Editing an antibody against phosphoribosyl-ATP pyrophosphatase

The target is phosphoribosyl-ATP pyrophosphatase from Eubacteriales: MNQNNVIKDLYEIIEDRKINPGENSYTSYLFEKGLDKILKKVGEECSEVIIGSKNNNKNEIIYEISDLIYHILVLMVEQNIKLEDIEKELSKRREKTGNKKPERIGVDKNS

The starting antibody Fv, numbered sequentially along each chain, is: VH: EVQLVESGGGLVQPGGSLRLSCAASGFTFDDYEMHWVRQAPGKGLEWVAYINIKYDLKSYADSVKGRFTISADTSKNTAYLQMNSLRAEDTAVYYCARGEKGYAGYLDYWGQGTLVTVSS VL: DIQMTQSPSSLSASVGDRVTITCRASQSIFFGLAWYQQKPGKAPKLLIYSASFLESGVPSRFSGSRSGTDFTLTISSLQPEDFATYYCQQVFSFPYTFGQGTKVEIK

A model of the two together, with the target as the first chain:
């Protein structure tokens, strides 16, 4: 099975949790509380990434970036934003760069 | 170093009560979820309860609902399992385990367990 | 509740053998599955999370995979320290149920 789809898999799990709530999981709690709570968590986790980076601790940075990504995906599900929507936007920006050329150059792998 | 140390197990009669403790160290306690998992002698693992410490979100296995209560004290970095109305089938080694917060409770660190024996 | 049906209940194998253990979920759990190893008298140890990702410090001879609701733990070349009981656990929906375990014994 293709492991390079971890973000997609996580998105699908979060999406299912919104559609099928049922218990006191953290994900269900976030959707129950709604957009303002989710936005607050995104801001908090972004701050933790900054702190971890200032501490120069690679494992802490990886942990906090992963937690930030999780909350961004919750935000996307809450707002009905698909991973494909992000891909399309990034592809559009690549086409606008450099007065170019039909040849595609790699874009950011983490957006 | 992440460490989880359970205590409070022992021998108790049916209908009795015990409180288990899980002292945690080596990580930011309220950034994680804590779980209790039990294992009857010679048997498999059974998930018992969880708490999201920061938001006080809790869930229980059906076999213990109404009898067991999970809690946490962030000032002591300790999770608790209050076990009431104990039955013979509650006899087990009780483990506390740490789960990642967020969408899943993968149990990445476990204590050594504490034995609870419910017998006349 | 989601039932996790683990098979086989036990198996005998020799050092160097390829070992395969399976779990089937009674409904979709996506990739919400973990594998644990437990030796007698010890607490379980996380091997695989999210169905297929190795936990830090776990040897690369362990691998996990998913096909629908069927999940597989594979040990590509069994070592003496791998004789243990293995459990799957779904971590998608409470209660987070375990399979009944697979005891891997020396032949």
């Amino acid at each position: 099975m293709n492991q390079n789809n971890v973000i997609k898999d996580l998105y699908e799990i979060i999406e299912d949790r919104k559609i099928n709530p049922g218990e006191n999981s953290y994900t269900s709690y976030l959707f129950e509380k709604g957009l303002d709570k989710i936005l607050k968590k995104v801001g908090e986790e972004c701050s933790e990434v900054i702190i971890g980076s200032k501490n120069n601790n690679k494992n802490e940075i990886i942990y906090e970036i992963s937690d930030l990504i999780y909350h961004i995906l919750v935000l996307m599900v809450e707002q009905n934003i698909k991973l494909e929507d992000i891909e399309k936007e990034l592809s559009k920006r690549r086409e606008k760069t450099g007065n170019k050329k039909p040849e595609r150059i790699g874009v950011d792998k983490n957006s | 170093e992440v460490q989880l140390v359970e205590s409070g197990g022992g021998l108790v009669q049916p209908g009795g009560s015990l409180r288990l403790s899980c002292a945690a160290s080596g990580f930011t306690f309220d950034d994680y979820e804590m779980h209790w998992v039990r294992q009857a002698p010679g048997k498999g693992l059974e998930w018992v309860a969880y708490i999201n410490i920061k938001y006080d979100l809790k869930s229980y296995a059906d076999s213990v609902k109404g009898r067991f209560t999970i809690s946490a004290d962030t000032s002591k970095n300790t999770a608790y399992l209050q076990m009431n109305s104990l039955r013979a089938e509650d006899t087990a080694v009780y483990y506390c385990a740490r789960g990642e917060k967020g969408y899943a409770g993968y149990l990445d660190y476990w204590g050594q367990g504490t034995l609870v024996t419910v017998s006349s | 509740d989601i039932q996790m049906t683990q098979s086989p209940s036990s198996l005998s194998a020799s050092v160097g053998d390829r070992v395969t253990i399976t779990c089937r979920a009674s409904q979709s759990i996506f990739f919400g599955l973990a594998w644990y190893q437990q030796k007698p008298g010890k607490a379980p140890k996380l091997l695989i999370y999210s169905a297929s990702f190795l936990e830090s410090g776990v040897p690369s001879r362990f691998s996990g995979s998913r096909s629908g609701t069927d999940f597989t733990l594979t040990i590509s070349s069994l070592q003496p320290e791998d004789f243990a009981t293995y459990y799957c656990q779904q971590v998608f929906s409470f209660p987070y149920t375990f399979g009944q375990g697979t005891k891997v014994e020396i032949k």

All structures and outcomes here are computed predictions rather than measurements, and real binding may differ.

Is binding lost with heavy-chain L57→M and Y103→F plus light-chain F94→I? Yes, predicted binding declines sharply. In the parent, meaning the best design so far, heavy-chain L57 rests against target N24, Y26 and Y29, heavy-chain Y103 against target L10 and Y70, and light-chain F94 against target E23 and S25. The replacements are all hydrophobic, yet the variant has no reliable pose, so no single edit can be blamed.

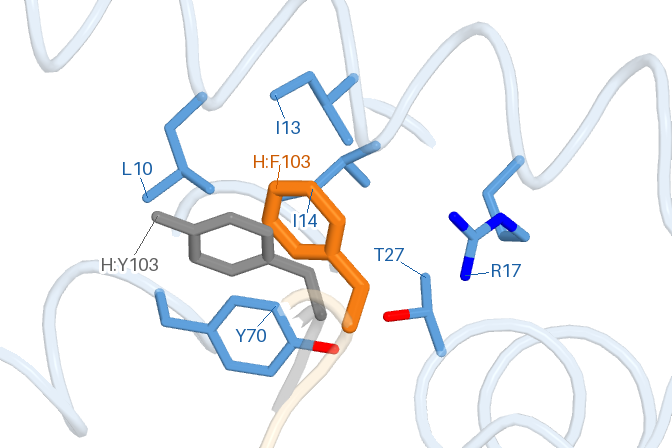
Heavy-chain Y103→F is overlaid on the parent's pose near target L10, R17 and Y70, with the old side chain gray, the new one orange and target residues blue. Each close-up shows one of several predicted models, with close polar atoms joined by dashes; some don't hold up in repeat predictions, and the text doesn't count them.

Is heavy-chain Y103→R a gain, a loss or neutral for binding? A large predicted loss. This CDR-H3 tyrosine lies against target L10 and Y70. Arginine's contacts are uncertain, but a flexible, charged side chain probably suits that largely nonpolar patch less well than a ring.

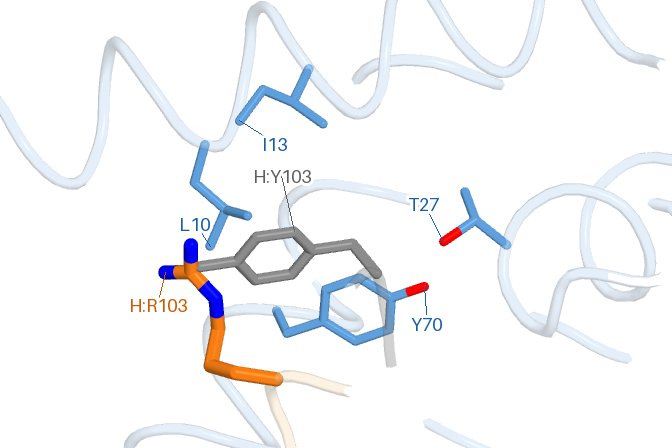
Heavy-chain Y103→R is overlaid on the parent's pose near target L10, I13 and Y70.

What follows from heavy-chain Y55→R with light-chain F31→T and F92→Y? Decline, according to the prediction. Heavy-chain Y55, in CDR-H2, packs against target Y26, Y29 and K37 and hydrogen-bonds to target K41. Light-chain F31 meets target D9, and light-chain F92 meets target I13 and D16. Losing the rings at heavy-chain 55 and light-chain 31 may cost packing, though the variant cannot be placed well enough to tell.

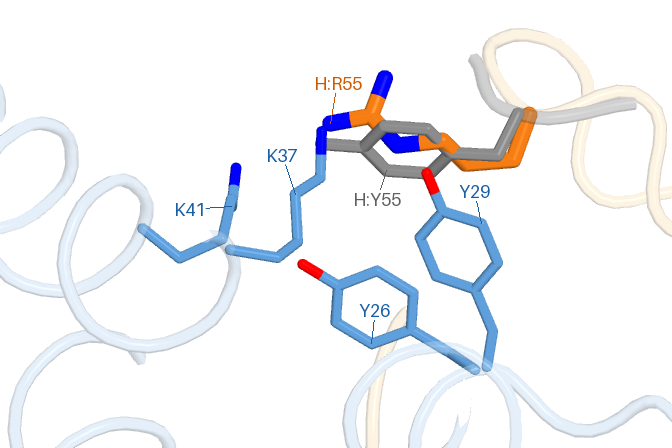
Heavy-chain Y55→R is shown with target Y26, Y29, K37 and K41.

How would you describe the impact of heavy-chain Y55→M and K101→D with light-chain F31→R? Strongly negative, as modelled. Heavy-chain K101 forms a salt bridge with target D67, so aspartate would set one negative charge against another. The other edits remove rings from the interface. With no dependable pose, these possible causes stay entangled.

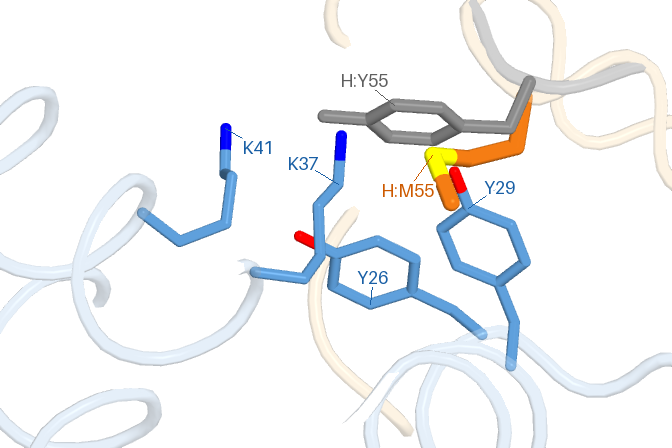
Heavy-chain Y55→M is overlaid on the parent's pose near target Y26, Y29, K37 and K41.

What is the expected effect of heavy-chain Y55→E alone? It is expected to diminish binding. Glutamate might seem a natural partner for target K37 and K41, but no clear pose emerges. The tyrosine's packing against target Y26 and Y29 probably matters more than a possible charge pair.

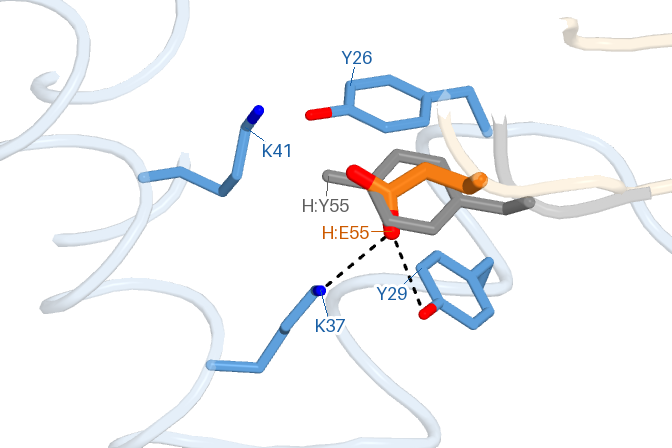
Heavy-chain Y55→E is shown with target Y26, Y29, K37 and K41.

Where does the variant with heavy-chain L57→S and E100→T and light-chain G32→A land relative to the parent? Far below it in predicted binding. Heavy-chain E100 only grazes target Y63, and light-chain G32 has no consistent partner. The new contacts are unknown, but one suspect is the small, polar serine, which could hardly cover target Y26 and Y29 as leucine does.

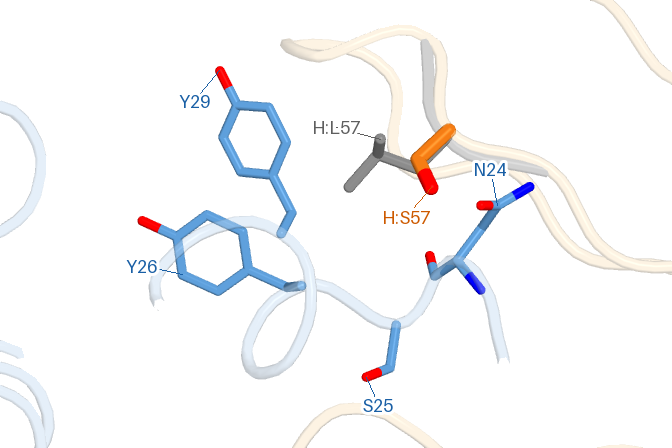
Heavy-chain L57→S is overlaid on the parent's pose near target N24, Y26 and Y29.

Is binding lost with heavy-chain Y103→T? Yes, it is predicted to decline, and the pose becomes uncertain. Threonine keeps a hydroxyl but is probably too short to span target L10 and Y70. Together with the arginine result, this suggests that the site prefers tyrosine's size and shape.

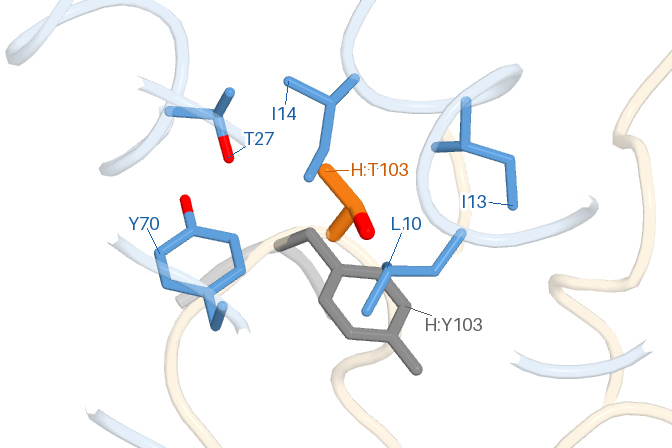
Heavy-chain Y103→T is shown with target L10, I13 and Y70.

Would you label heavy-chain K58→H and K101→R with light-chain F94→R a gain, a loss or neutral? A large computed loss. Heavy-chain K58 and light-chain F94 use their backbones to hydrogen-bond to target N24 and E23, respectively, and arginine at heavy-chain 101 could in principle still pair with target D67. The old contacts therefore do not explain the result, and the new ones cannot be assigned.

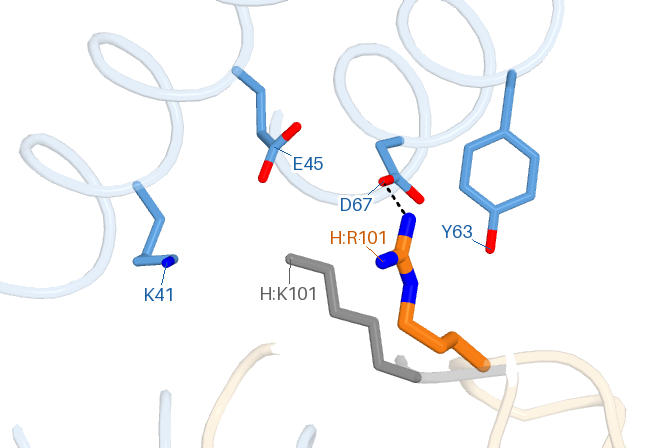
Heavy-chain K101→R is shown with target K41, E45, Y63 and D67.

Which word sums up heavy-chain Y55→L and E100→K with light-chain P95→L? Decline, and a steep one is predicted. The variant removes the ring beside target Y26 and Y29, reverses a charge near target Y63 and replaces a proline that may shape CDR-L3 without steadily touching the target. Any of these could contribute, and there is no trustworthy pose to consult.

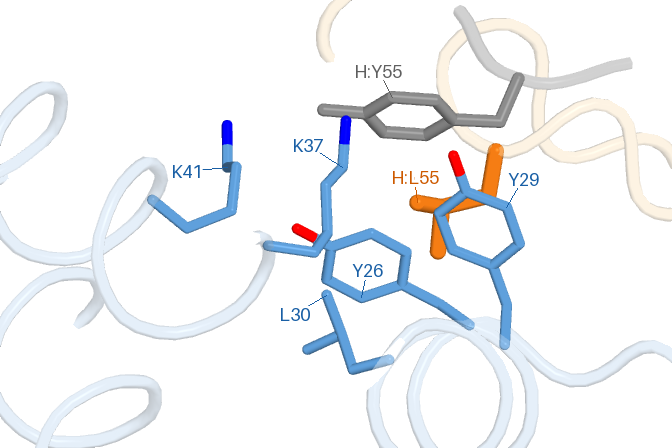
Heavy-chain Y55→L is overlaid on the parent's pose near target Y26, Y29 and K37.

What impact would you expect from heavy-chain E100→I with light-chain F92→E and F94→W? A strongly negative one is computed, with no settled pose. Light-chain F92 lies against target I13 and D16, where glutamate would trade nonpolar packing for likely repulsion from the aspartate. The bulkier tryptophan near target E23 and S25, or the isoleucine near target Y63, could also hurt.

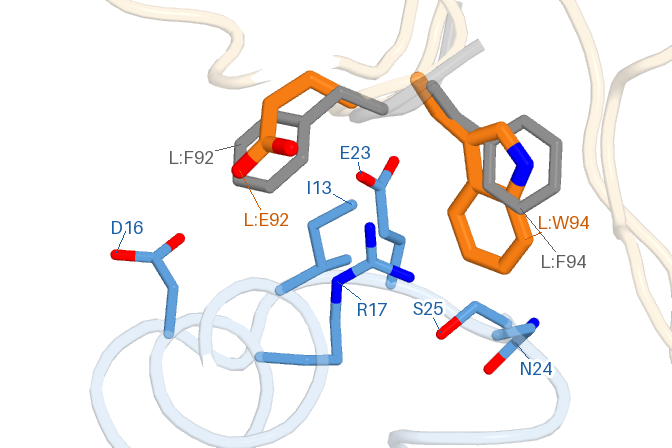
Light-chain F92→E and F94→W are overlaid on the parent's pose near target I13, D16, E23 and S25.

Briefly, what should heavy-chain N52→R do to binding? It is expected to weaken it. This CDR-H2 asparagine only brushes target Y26, so lost contact explains little. Arginine may be too long for the space, although its position cannot be established.

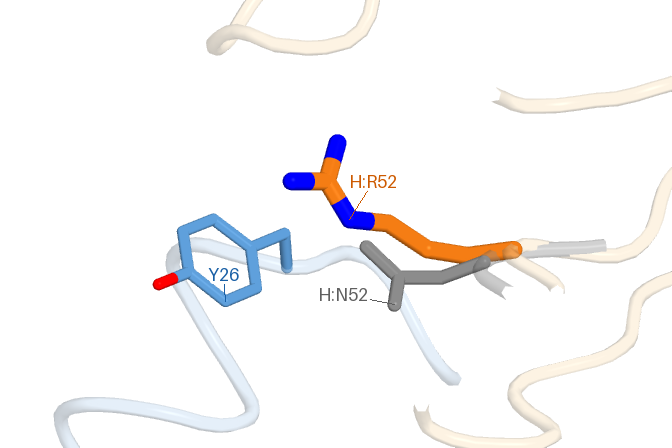
Heavy-chain N52→R is shown with target Y26.

Where do heavy-chain Y55→H and L57→R with light-chain F31→V leave the design relative to the parent? Far below it, by prediction. Both heavy-chain residues that cover target Y26 and Y29 become more polar, while the light-chain side chain against target D9 shrinks. Poorer packing is plausible, but the pose is too uncertain to confirm it. The starting design remains the parent.

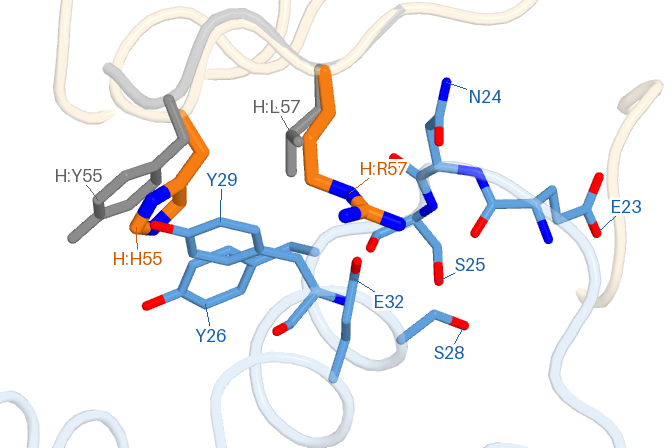
Heavy-chain L57→R and Y55→H are overlaid on the parent's pose near target N24, Y26 and Y29.

Is binding lost with light-chain F53→Y? No, a gain is predicted. The CDR-L2 phenylalanine packs against target V6, whereas tyrosine only skims target Q3 and V6. Elsewhere, heavy-chain E100 gains packing and a hydrogen bond with target Y63, and light-chain F92 loses its packing against target D16. A hydroxyl may suit this edge of the interface, but the local contacts do not explain the gain. This variant becomes the parent.

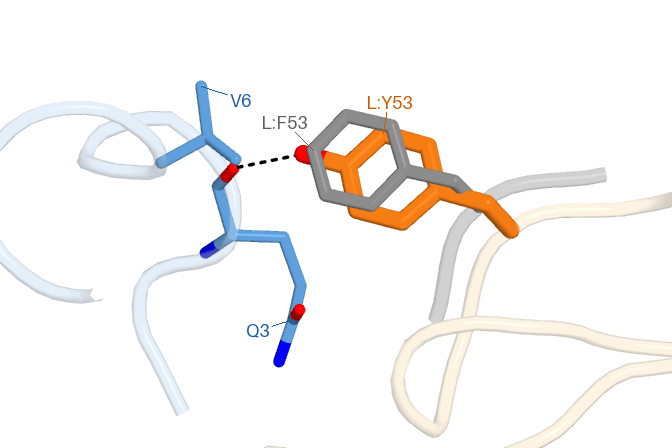
Light-chain F53→Y is shown with target Q3 and V6.

Is heavy-chain Y55→L on its own a gain, a loss or neutral? A large loss in modelled binding. Leucine still meets target Y26 and Y29 but no longer reaches target K37, and heavy-chain E100 stops packing against target Y63. Being hydrophobic is apparently not enough here, and tyrosine's length and flat ring probably both count. The edit is dropped.

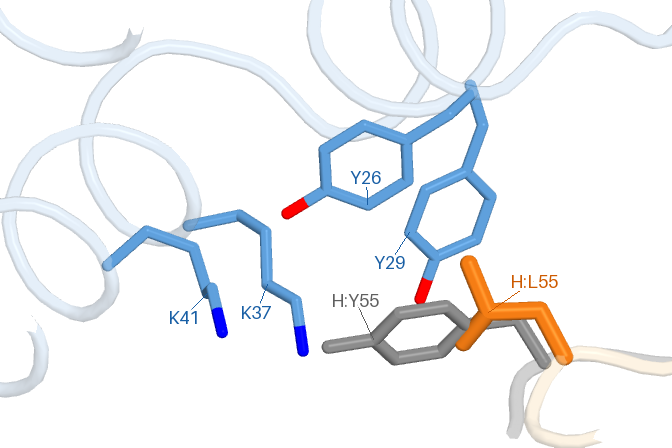
Heavy-chain Y55→L is shown with target Y26, Y29, K37 and K41.

What is the consequence of heavy-chain K58→I and G102→H with light-chain G32→L? Improvement, as predicted. Heavy-chain G102 hardly reaches target Y26, but histidine nestles against target Y26, D67, Y70 and H71 and hydrogen-bonds to that aspartate. A polar ring suits such a mix of aromatic and acidic neighbours. Light-chain L32 adds nonpolar contact with target I13, and heavy-chain I58 keeps the backbone hydrogen bond to target N24, while heavy-chain E100 loses its packing against target Y63. Filling the space beside the glycines probably helps, though no edit is tested alone. All three are carried forward.

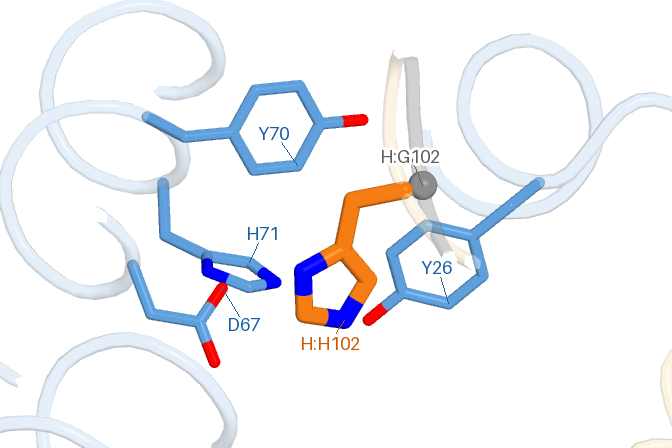
Heavy-chain G102→H is shown with target Y26, D67, Y70 and H71.

How would you describe the impact of heavy-chain Y55→W and L57→M with light-chain F31→G? Strongly negative in the prediction, and the pose shifts. Tryptophan keeps target Y26 but exchanges target Y29 and K41 for Y70 and H71. Methionine also loses target Y29, and glycine gives up the packing against target D9 and I13. Heavy-chain Y50 loses its hydrogen bond to target N24, and heavy-chain Y103 leaves target Y70. New salt bridges from heavy-chain K54 to target E64 and D67 apparently cannot compensate, and the parent stays.

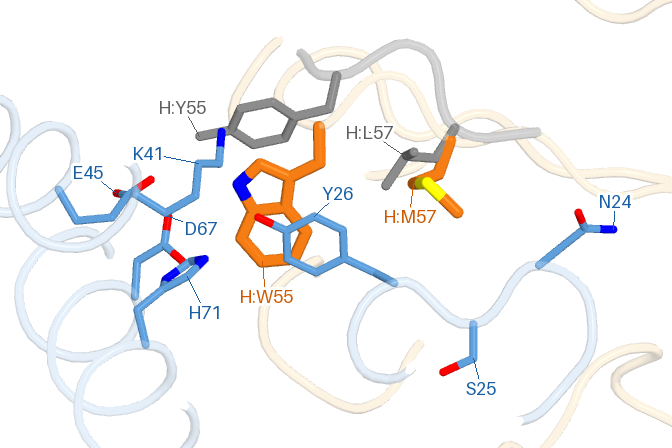
Heavy-chain Y55→W and L57→M are shown near target N24, Y26, K41 and H71, with the parent overlaid on the new pose.

What is the expected effect of light-chain S50→N, V91→T and F94→V? They are expected to enhance binding. In this parent, light-chain F94 rests on target S25, whereas valine packs against target E23 and hydrogen-bonds to it through the backbone. Light-chain position 50 still has no regular partner, and light-chain position 91 still just grazes target R17. New hydrogen bonds join heavy-chain Y50 to the backbone of target E23, heavy-chain K101 to target Y63, and the backbone of heavy-chain Y103 to target R17. Heavy-chain K54 no longer sits near the like charge of target K41, though light-chain F92 loses packing against target R17. The smaller valine may let the interface settle, but the credit belongs to the set, and all three edits are kept.

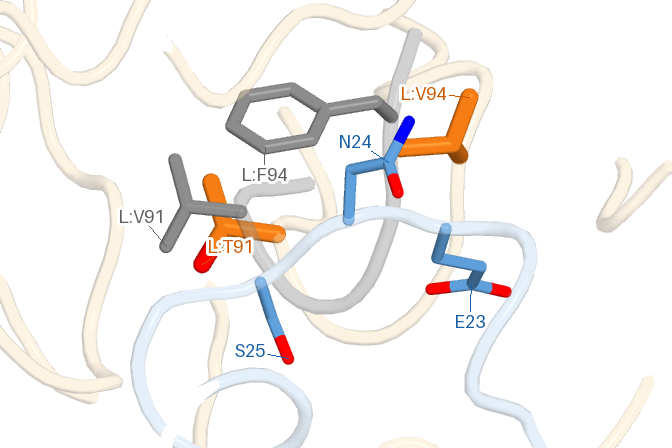
Light-chain F94→V and V91→T are shown with target E23, N24 and S25.

That variant is the best overall and is predicted to bind far better than the start. It carries heavy-chain K58→I and G102→H and light-chain G32→L, S50→N, F53→Y, V91→T and F94→V. Its sequence is: VH: EVQLVESGGGLVQPGGSLRLSCAASGFTFDDYEMHWVRQAPGKGLEWVAYINIKYDLISYADSVKGRFTISADTSKNTAYLQMNSLRAEDTAVYYCARGEKHYAGYLDYWGQGTLVTVSS VL: DIQMTQSPSSLSASVGDRVTITCRASQSIFFLLAWYQQKPGKAPKLLIYNASYLESGVPSRFSGSRSGTDFTLTISSLQPEDFATYYCQQTFSVPYTFGQGTKVEIK

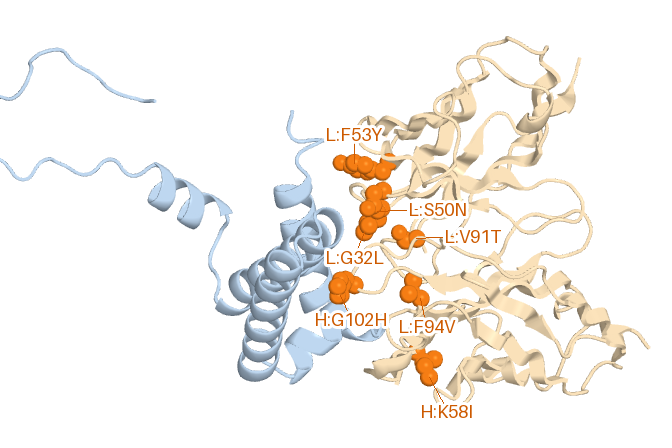
The final complex is shown with the target pale blue, the binder pale orange and the side chains that differ from the start as orange spheres.

Against this target, the predictions favor aromatic and nonpolar packing secured by hydrogen bonds. On the heavy chain, they favor Y55 and L57 over target Y26 and Y29, Y103 against target L10 and Y70, and a polar ring such as H102 among target Y26, D67, Y70 and H71. Heavy-chain K101 supplies a hydrogen bond to target Y63.

On the light chain, they favor hydrophobic F30, F31, L32 and F92 along the target helix from V6 to R17, with framework R66 pairing with target D9 and tyrosine at position 53. Target E23 and N24 are held largely by hydrogen bonds involving backbone atoms, with heavy-chain Y50, I58 and S59 and light-chain S93 and the compact V94 as partners.

The predictions most clearly discourage replacing heavy-chain Y55 or Y103 with charged or smaller residues, or putting arginine at heavy-chain 52. Less certainly, because those edits come in groups, they discourage polar residues at heavy-chain 57, removal of the light-chain F31 ring, and acidic side chains facing target D16 or D67. They favor keeping those packed rings and filling the gaps beside them.